# Editing a nanobody against a bacterial zinc-binding protein

Our target is a bacterial zinc-binding protein: MNAPQKTDKSFPLVYSCSGCSSAAQTANKVAIVLDREHVAEMSCIAGVGGDVPKLVKVAKSGRPIIGIDGCALACVKNVLRRHGVEPAVWHELSQYEVEKIYGQDYDPENVAKVTAIVKESLSVLDC

Our starting nanobody, numbered sequentially along its chain: QVQLQESGGGLVQAGGSLRLSCAASGRYAHFLSYGWFRQAPGKEREFVAAINVAIGTTKYVDSVKGRFTISRDNSKNTVYLEMNSLKPEDTAVYYCGATLYAGSDDDRIDYYSYWGQGTQVTVSS

Every structure and every change in binding here is a computed prediction, with nothing measured.

## Round 1: Asn52Asp, Ser104Lys, Asp105Pro

We begin by giving the binder aspartate in place of Asn52, lysine in place of Ser104 and proline in place of Asp105. Ser104, in CDR3, hydrogen-bonds to the target's Glu92 through side chain and backbone, while the other two only graze the target.

The predicted outcome is a steep decline in binding. No reliable pose emerges, perhaps because the serine's bond is lost or proline constrains the loop. The starting design remains our incumbent, the best so far.

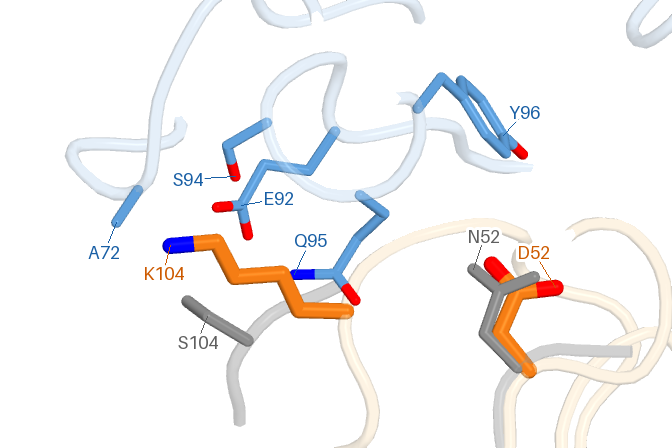
Lys104 and Asp52, laid onto the earlier pose near target Glu92, Gln95 and Tyr96, with old side chains gray, new ones orange and target residues blue. Here and below, any dashes link polar atoms that lie close in one sampled model; the text follows the consensus of the predictions, so the two can differ.

## Round 2: Leu100Ile, Tyr101Phe

Next come isoleucine in place of Leu100 and phenylalanine in place of Tyr101. The leucine rests on the target's Val89 and Val124 and pairs backbones with its Trp90. The tyrosine lies against target Lys77, Pro87 and Trp90, hydrogen-bonding to Glu86 and the Pro87 backbone.

According to the model, these edits sharply decrease binding. The pose is uncertain, but phenylalanine lacks the hydrogen-bonding hydroxyl, and isoleucine's branch near the backbone may fit poorly.

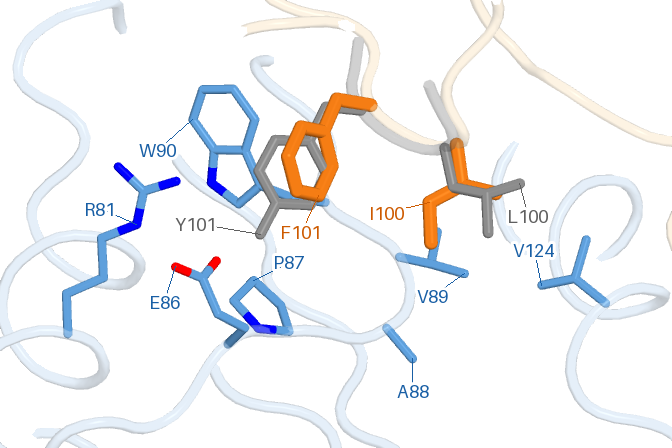
Ile100 and Phe101 beside target Glu86, Pro87, Val89 and Trp90.

## Round 3: Leu100Ala, Tyr101Asp

At the same two anchoring positions, we evaluate alanine in place of Leu100 and aspartate in place of Tyr101.

The result is a looser predicted binder than the incumbent. Ala100 keeps the backbone bond but reaches neither valine. Asp101 forms a salt bridge with target Lys77, which apparently cannot repay the lost packing and hydrogen bonds.

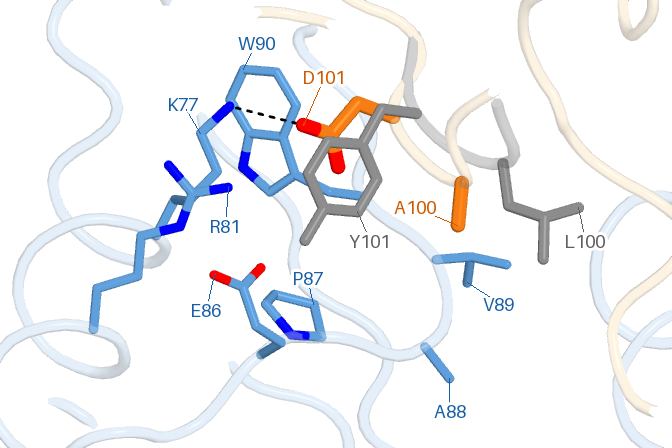
Ala100 and Asp101 near target Lys77, Val89 and Trp90.

## Round 4: Tyr28Arg, His30Lys

In CDR1, we try arginine in place of Tyr28, which leans on target Val124, and lysine in place of His30, which brushes target Ser123 and Val124.

With both present, the hold is expected to tighten. Arg28 keeps the valine contact and forms a salt bridge with target Asp126, while Lys30 forms one with target Glu120. Positive charge probably suits this acidic stretch. Both edits enter the incumbent.

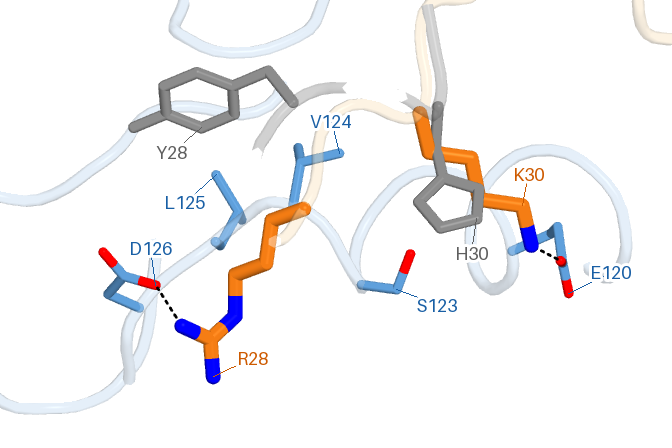
Arg28 and Lys30 alongside target Glu120, Val124 and Asp126.

## Round 5: Ile55Thr, Leu100Ile, Gly103Tyr

Now take threonine in place of Ile55, isoleucine in place of Leu100 and tyrosine in place of Gly103. Ile55, in CDR2, covers target Tyr96 and Glu97; Leu100 meets the two valines; Gly103 skims target Trp90, Glu92 and Gln95.

Predicted binding falls steeply, and the model cannot settle on a pose. A ring may be too bulky where glycine sits, though any of the three could contribute.

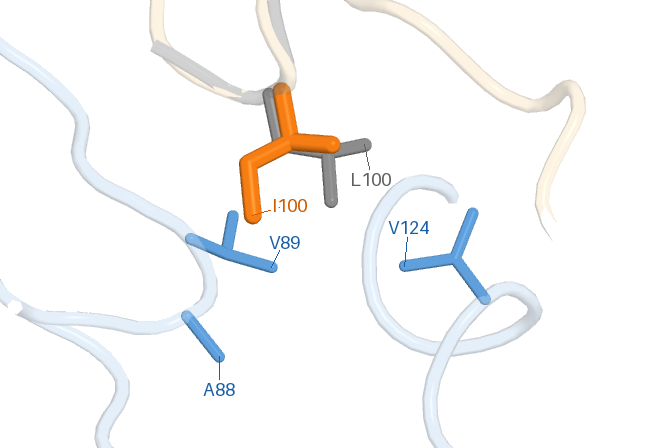
Ile100, laid onto the earlier pose by target Ala88, Val89 and Val124.

## Round 6: Leu100Tyr, Arg108Ser, Asp110Gly

Here CDR3 receives tyrosine in place of Leu100, serine in place of Arg108 and glycine in place of Asp110. Only the leucine has steady target contacts, with the valines and Trp90.

The model says binding increases. Tyr100 preserves those contacts, and the other two still make none. Elsewhere, binder Ala54 settles against target Tyr96, and binder Asp105 forms a salt bridge with target Lys77. The ring may cover the valines better, or the loop may sit differently. We carry all three forward.

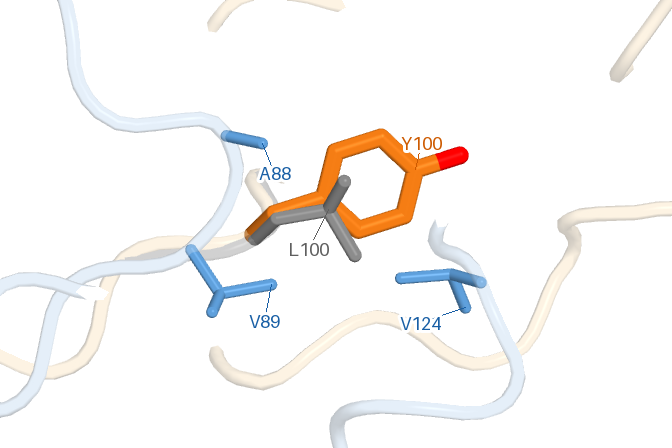
Tyr100 with target Ala88, Val89 and Val124.

## Round 7: Ala102Leu, Gly103His

Consider leucine in place of Ala102 and histidine in place of Gly103. The alanine pairs its backbone with target Trp90 and Glu92 and touches Tyr96; the glycine makes only glancing contact.

This is a far looser predicted binder, with no dependable pose. Where backbones lie so close, larger side chains plausibly crowd the fit.

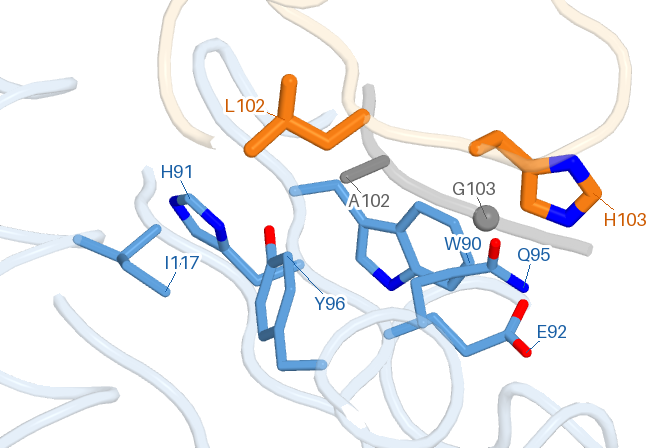
Leu102 and His103 near target Trp90, Glu92 and Tyr96.

## Round 8: Tyr100Arg, Ala102Arg

We put arginine in place of Tyr100, over the target's valines, and arginine in place of Ala102, beside its Tyr96.

Given these edits, the modelled hold loosens greatly. The backbone bonds survive, but Arg100 loses target Val89, binder Lys30 loses its salt bridge, and binder Ala54 leaves target Tyr96 and Ile117. Long, charged side chains seem ill suited to this largely nonpolar surface.

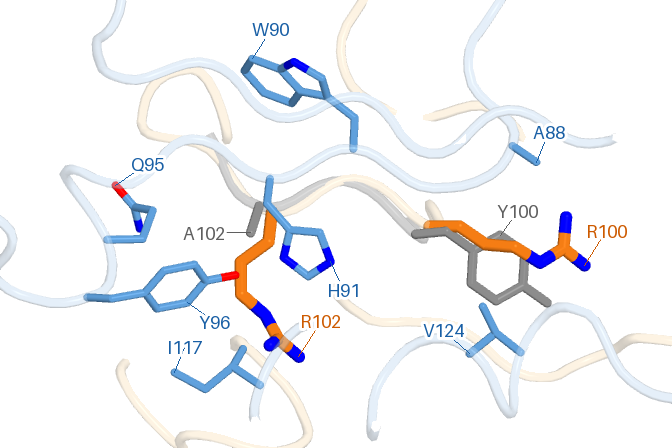
Arg100 and Arg102 among target Trp90, Tyr96, Ile117 and Val124.

## Round 9: Lys30Met, Ala102Arg, Gly103Asn

This round brings methionine in place of Lys30, arginine in place of Ala102 and asparagine in place of Gly103. The lysine pairs with target Glu120, and the two small residues lie along target Trp90 and Glu92.

The computed outcome is a large decline, without a credible pose. Crowding in CDR3 is a possible cause, and methionine also gives up the charge pair.

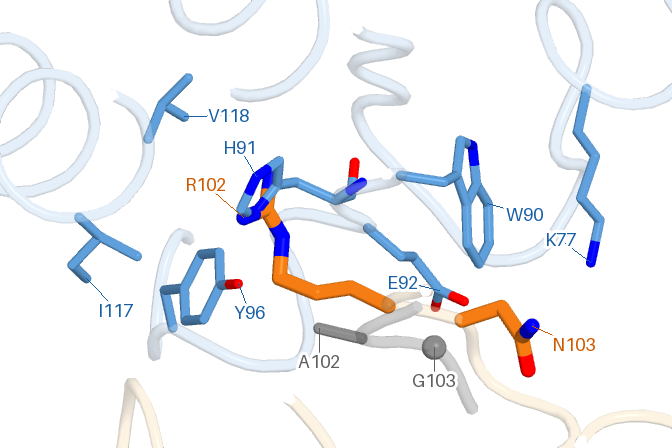
Arg102 and Asn103, laid onto the earlier pose near target Trp90, Glu92 and Tyr96.

## Round 10: Ile55Thr, Asp105Tyr

What about threonine in place of Ile55, which touches target Tyr96 and Glu97, with tyrosine in place of Asp105, the partner of target Lys77?

According to the model, binding decreases. Thr55 keeps only Tyr96, and Tyr105 trades the salt bridge for a hydrogen bond to the target's Ala72 backbone. Binder Ala54 and Ala102 also slip off Tyr96, so thinner packing may share the blame with the lost charge.

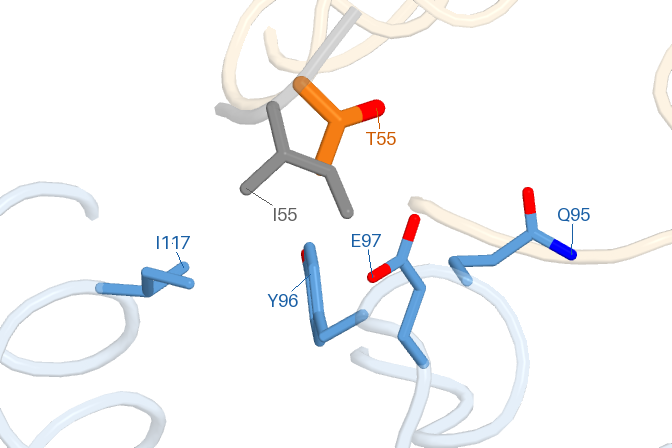
Thr55 beside target Tyr96, Glu97 and Ile117.

## Round 11: Lys30Tyr, Tyr100Asp, Gly103Leu

Under evaluation are tyrosine in place of Lys30, aspartate in place of Tyr100 and leucine in place of Gly103. The old residues respectively pair with target Glu120, cover the valines and skim target Trp90.

We get a much looser predicted binder whose placement is unresolved. A carboxylate against valines is likely costly, as may be bulk at binder position 103.

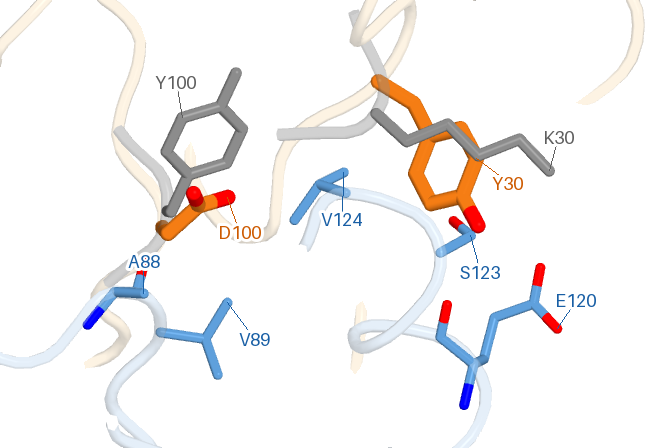
Asp100 and Tyr30, laid onto the earlier pose near target Val89, Glu120 and Val124.

## Round 12: Asn52Gly

Now a single CDR2 edit: glycine in place of Asn52, which just brushes target Gln95 and Tyr96.

With glycine there, the hold is predicted to tighten. Yet Gly52 has no steady target contact, and binder Lys30 loses its salt bridge, so the contacts don't explain the gain. Glycine might let the loop relax. This becomes the incumbent.

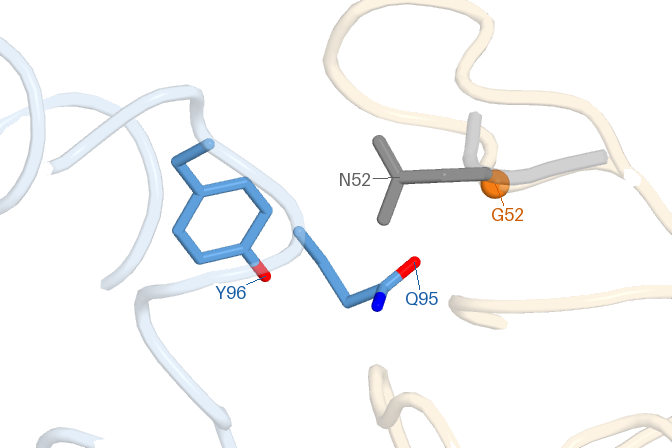
Gly52 near target Gln95 and Tyr96.

## Round 13: Thr57Tyr, Tyr100Gly, Tyr101Ile

We introduce tyrosine in place of Thr57, glycine in place of Tyr100 and isoleucine in place of Tyr101. The threonine hydrogen-bonds to the target's Gln95 backbone, while the two rings span its valines, Lys77, Glu86, Pro87 and Trp90.

Predicted binding drops sharply. Tyr57 merely rests on Gln95, Gly100 keeps only its backbone bond, and Ile101 touches only Trp90. Binder Asp105 loses its salt bridge too. Stripping away both rings probably costs most.

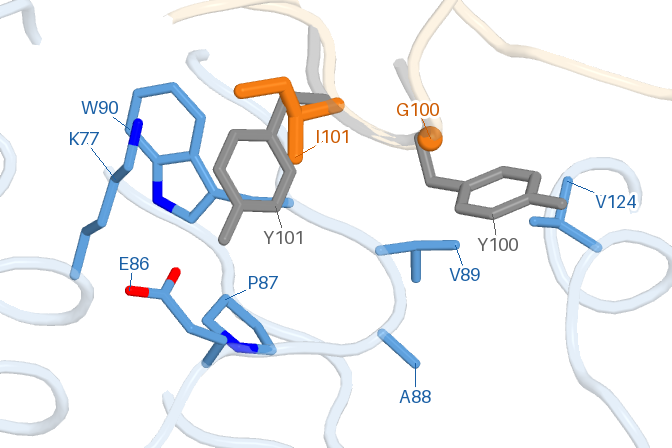
Gly100 and Ile101 near target Lys77, Glu86, Val89 and Trp90.

## Round 14: Ser104Arg, Asp105Trp

Next, arginine goes in place of Ser104, which bonds to target Glu92, and tryptophan in place of Asp105, which pairs with target Lys77 but sits near the like-charged Glu92.

The model has binding decrease. Arg104 lies against target Ala72, forming no salt bridge with Glu92, and Trp105 meets target Ala74 and Trp90. The added packing seems a poor trade for the polar bonds.

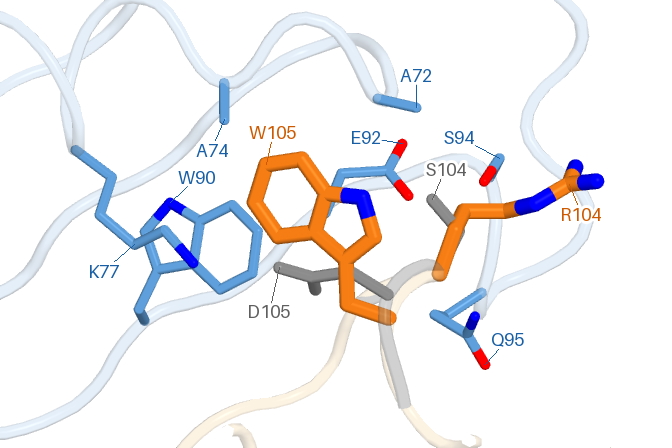
Arg104 and Trp105 among target Ala72, Ala74, Trp90 and Glu92.

## Round 15: Ala54Lys, Ser104Asn

We test lysine in place of Ala54, which nestles against target Tyr96 and Ile117, and asparagine in place of Ser104, the partner of target Glu92.

The resulting binder is predicted to be looser. Lys54 keeps the packing and adds a salt bridge to target Glu120, but Asn104 loses both Glu92 bonds, and binder Thr57 releases target Gln95. Those losses presumably outweigh the new charge pair.

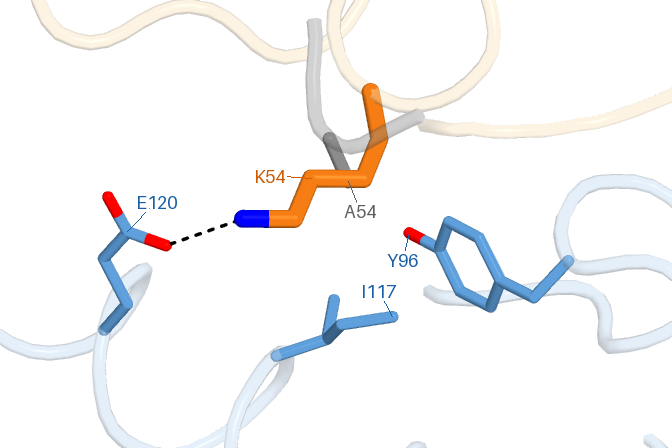
Lys54 with target Tyr96, Ile117 and Glu120.

## Round 16: Gly103Asn

Here we place asparagine alone in place of Gly103, which lightly touches target Trp90, Glu92 and Gln95.

With it, the modelled hold loosens greatly. Asn103 presses on Trp90 and Glu92, while binder Asp105 loses its bridge to target Lys77. This isolated edit suggests that the loop needs glycine's small size or backbone freedom, consistent with every other replacement here.

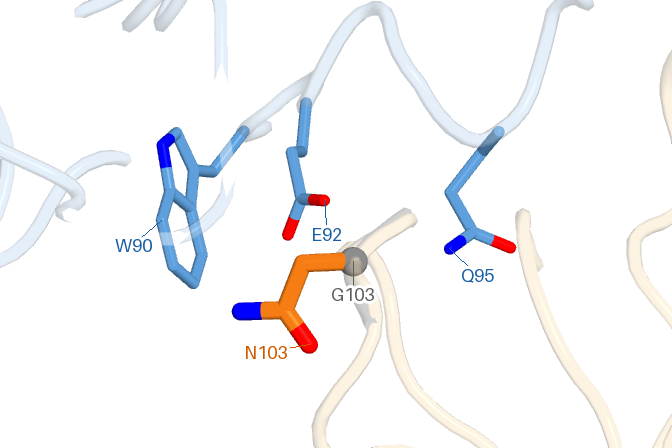
Asn103 beside target Trp90, Glu92 and Gln95.

## What this target wants

The best design comes from round 12 and carries Arg28, Lys30, Gly52, Tyr100, Ser108 and Gly110: QVQLQESGGGLVQAGGSLRLSCAASGRRAKFLSYGWFRQAPGKEREFVAAIGVAIGTTKYVDSVKGRFTISRDNSKNTVYLEMNSLKPEDTAVYYCGATYYAGSDDDSIGYYSYWGQGTQVTVSS

Its modelled interface is confident, and its predicted binding is far better than at the start.

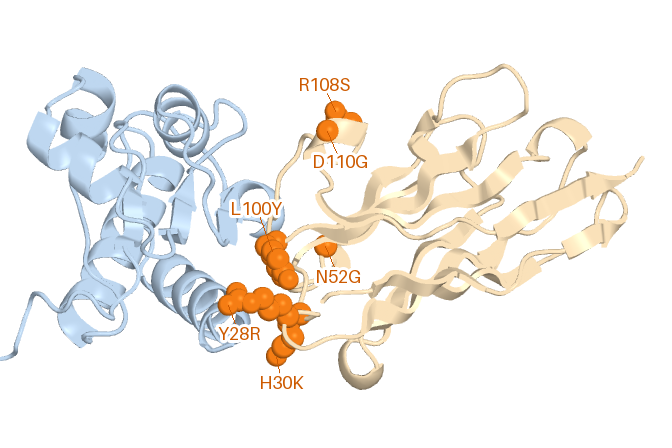
The final complex, with the target pale blue, the binder pale orange and side chains that differ from the start as orange spheres.

The predictions favor a CDR3 that pairs its backbone with the target's Trp90 and Glu92. On the binder, that means a large, uncharged side chain such as tyrosine at 100 over the valines, Tyr101 bonding to target Glu86, small Ala102 and Gly103, Ser104 bonding to target Glu92, and Asp105 facing target Lys77.

Around this core, they favor glycine at binder position 52, nonpolar Ala54 and Ile55 against target Tyr96, and Thr57 bonding to target Gln95. Basic residues at binder positions 28 and 30 help as a pair, although neither salt bridge persists in the final model, where Arg28 meets target Val124 and Cys127.

They disfavor bulk at binder positions 102 and 103, charged or tiny residues at 100, and trading established hydrogen bonds for a new salt bridge. Most of these lessons come from combined edits; only the preferences for glycine at 52 and 103 rest on edits tested alone.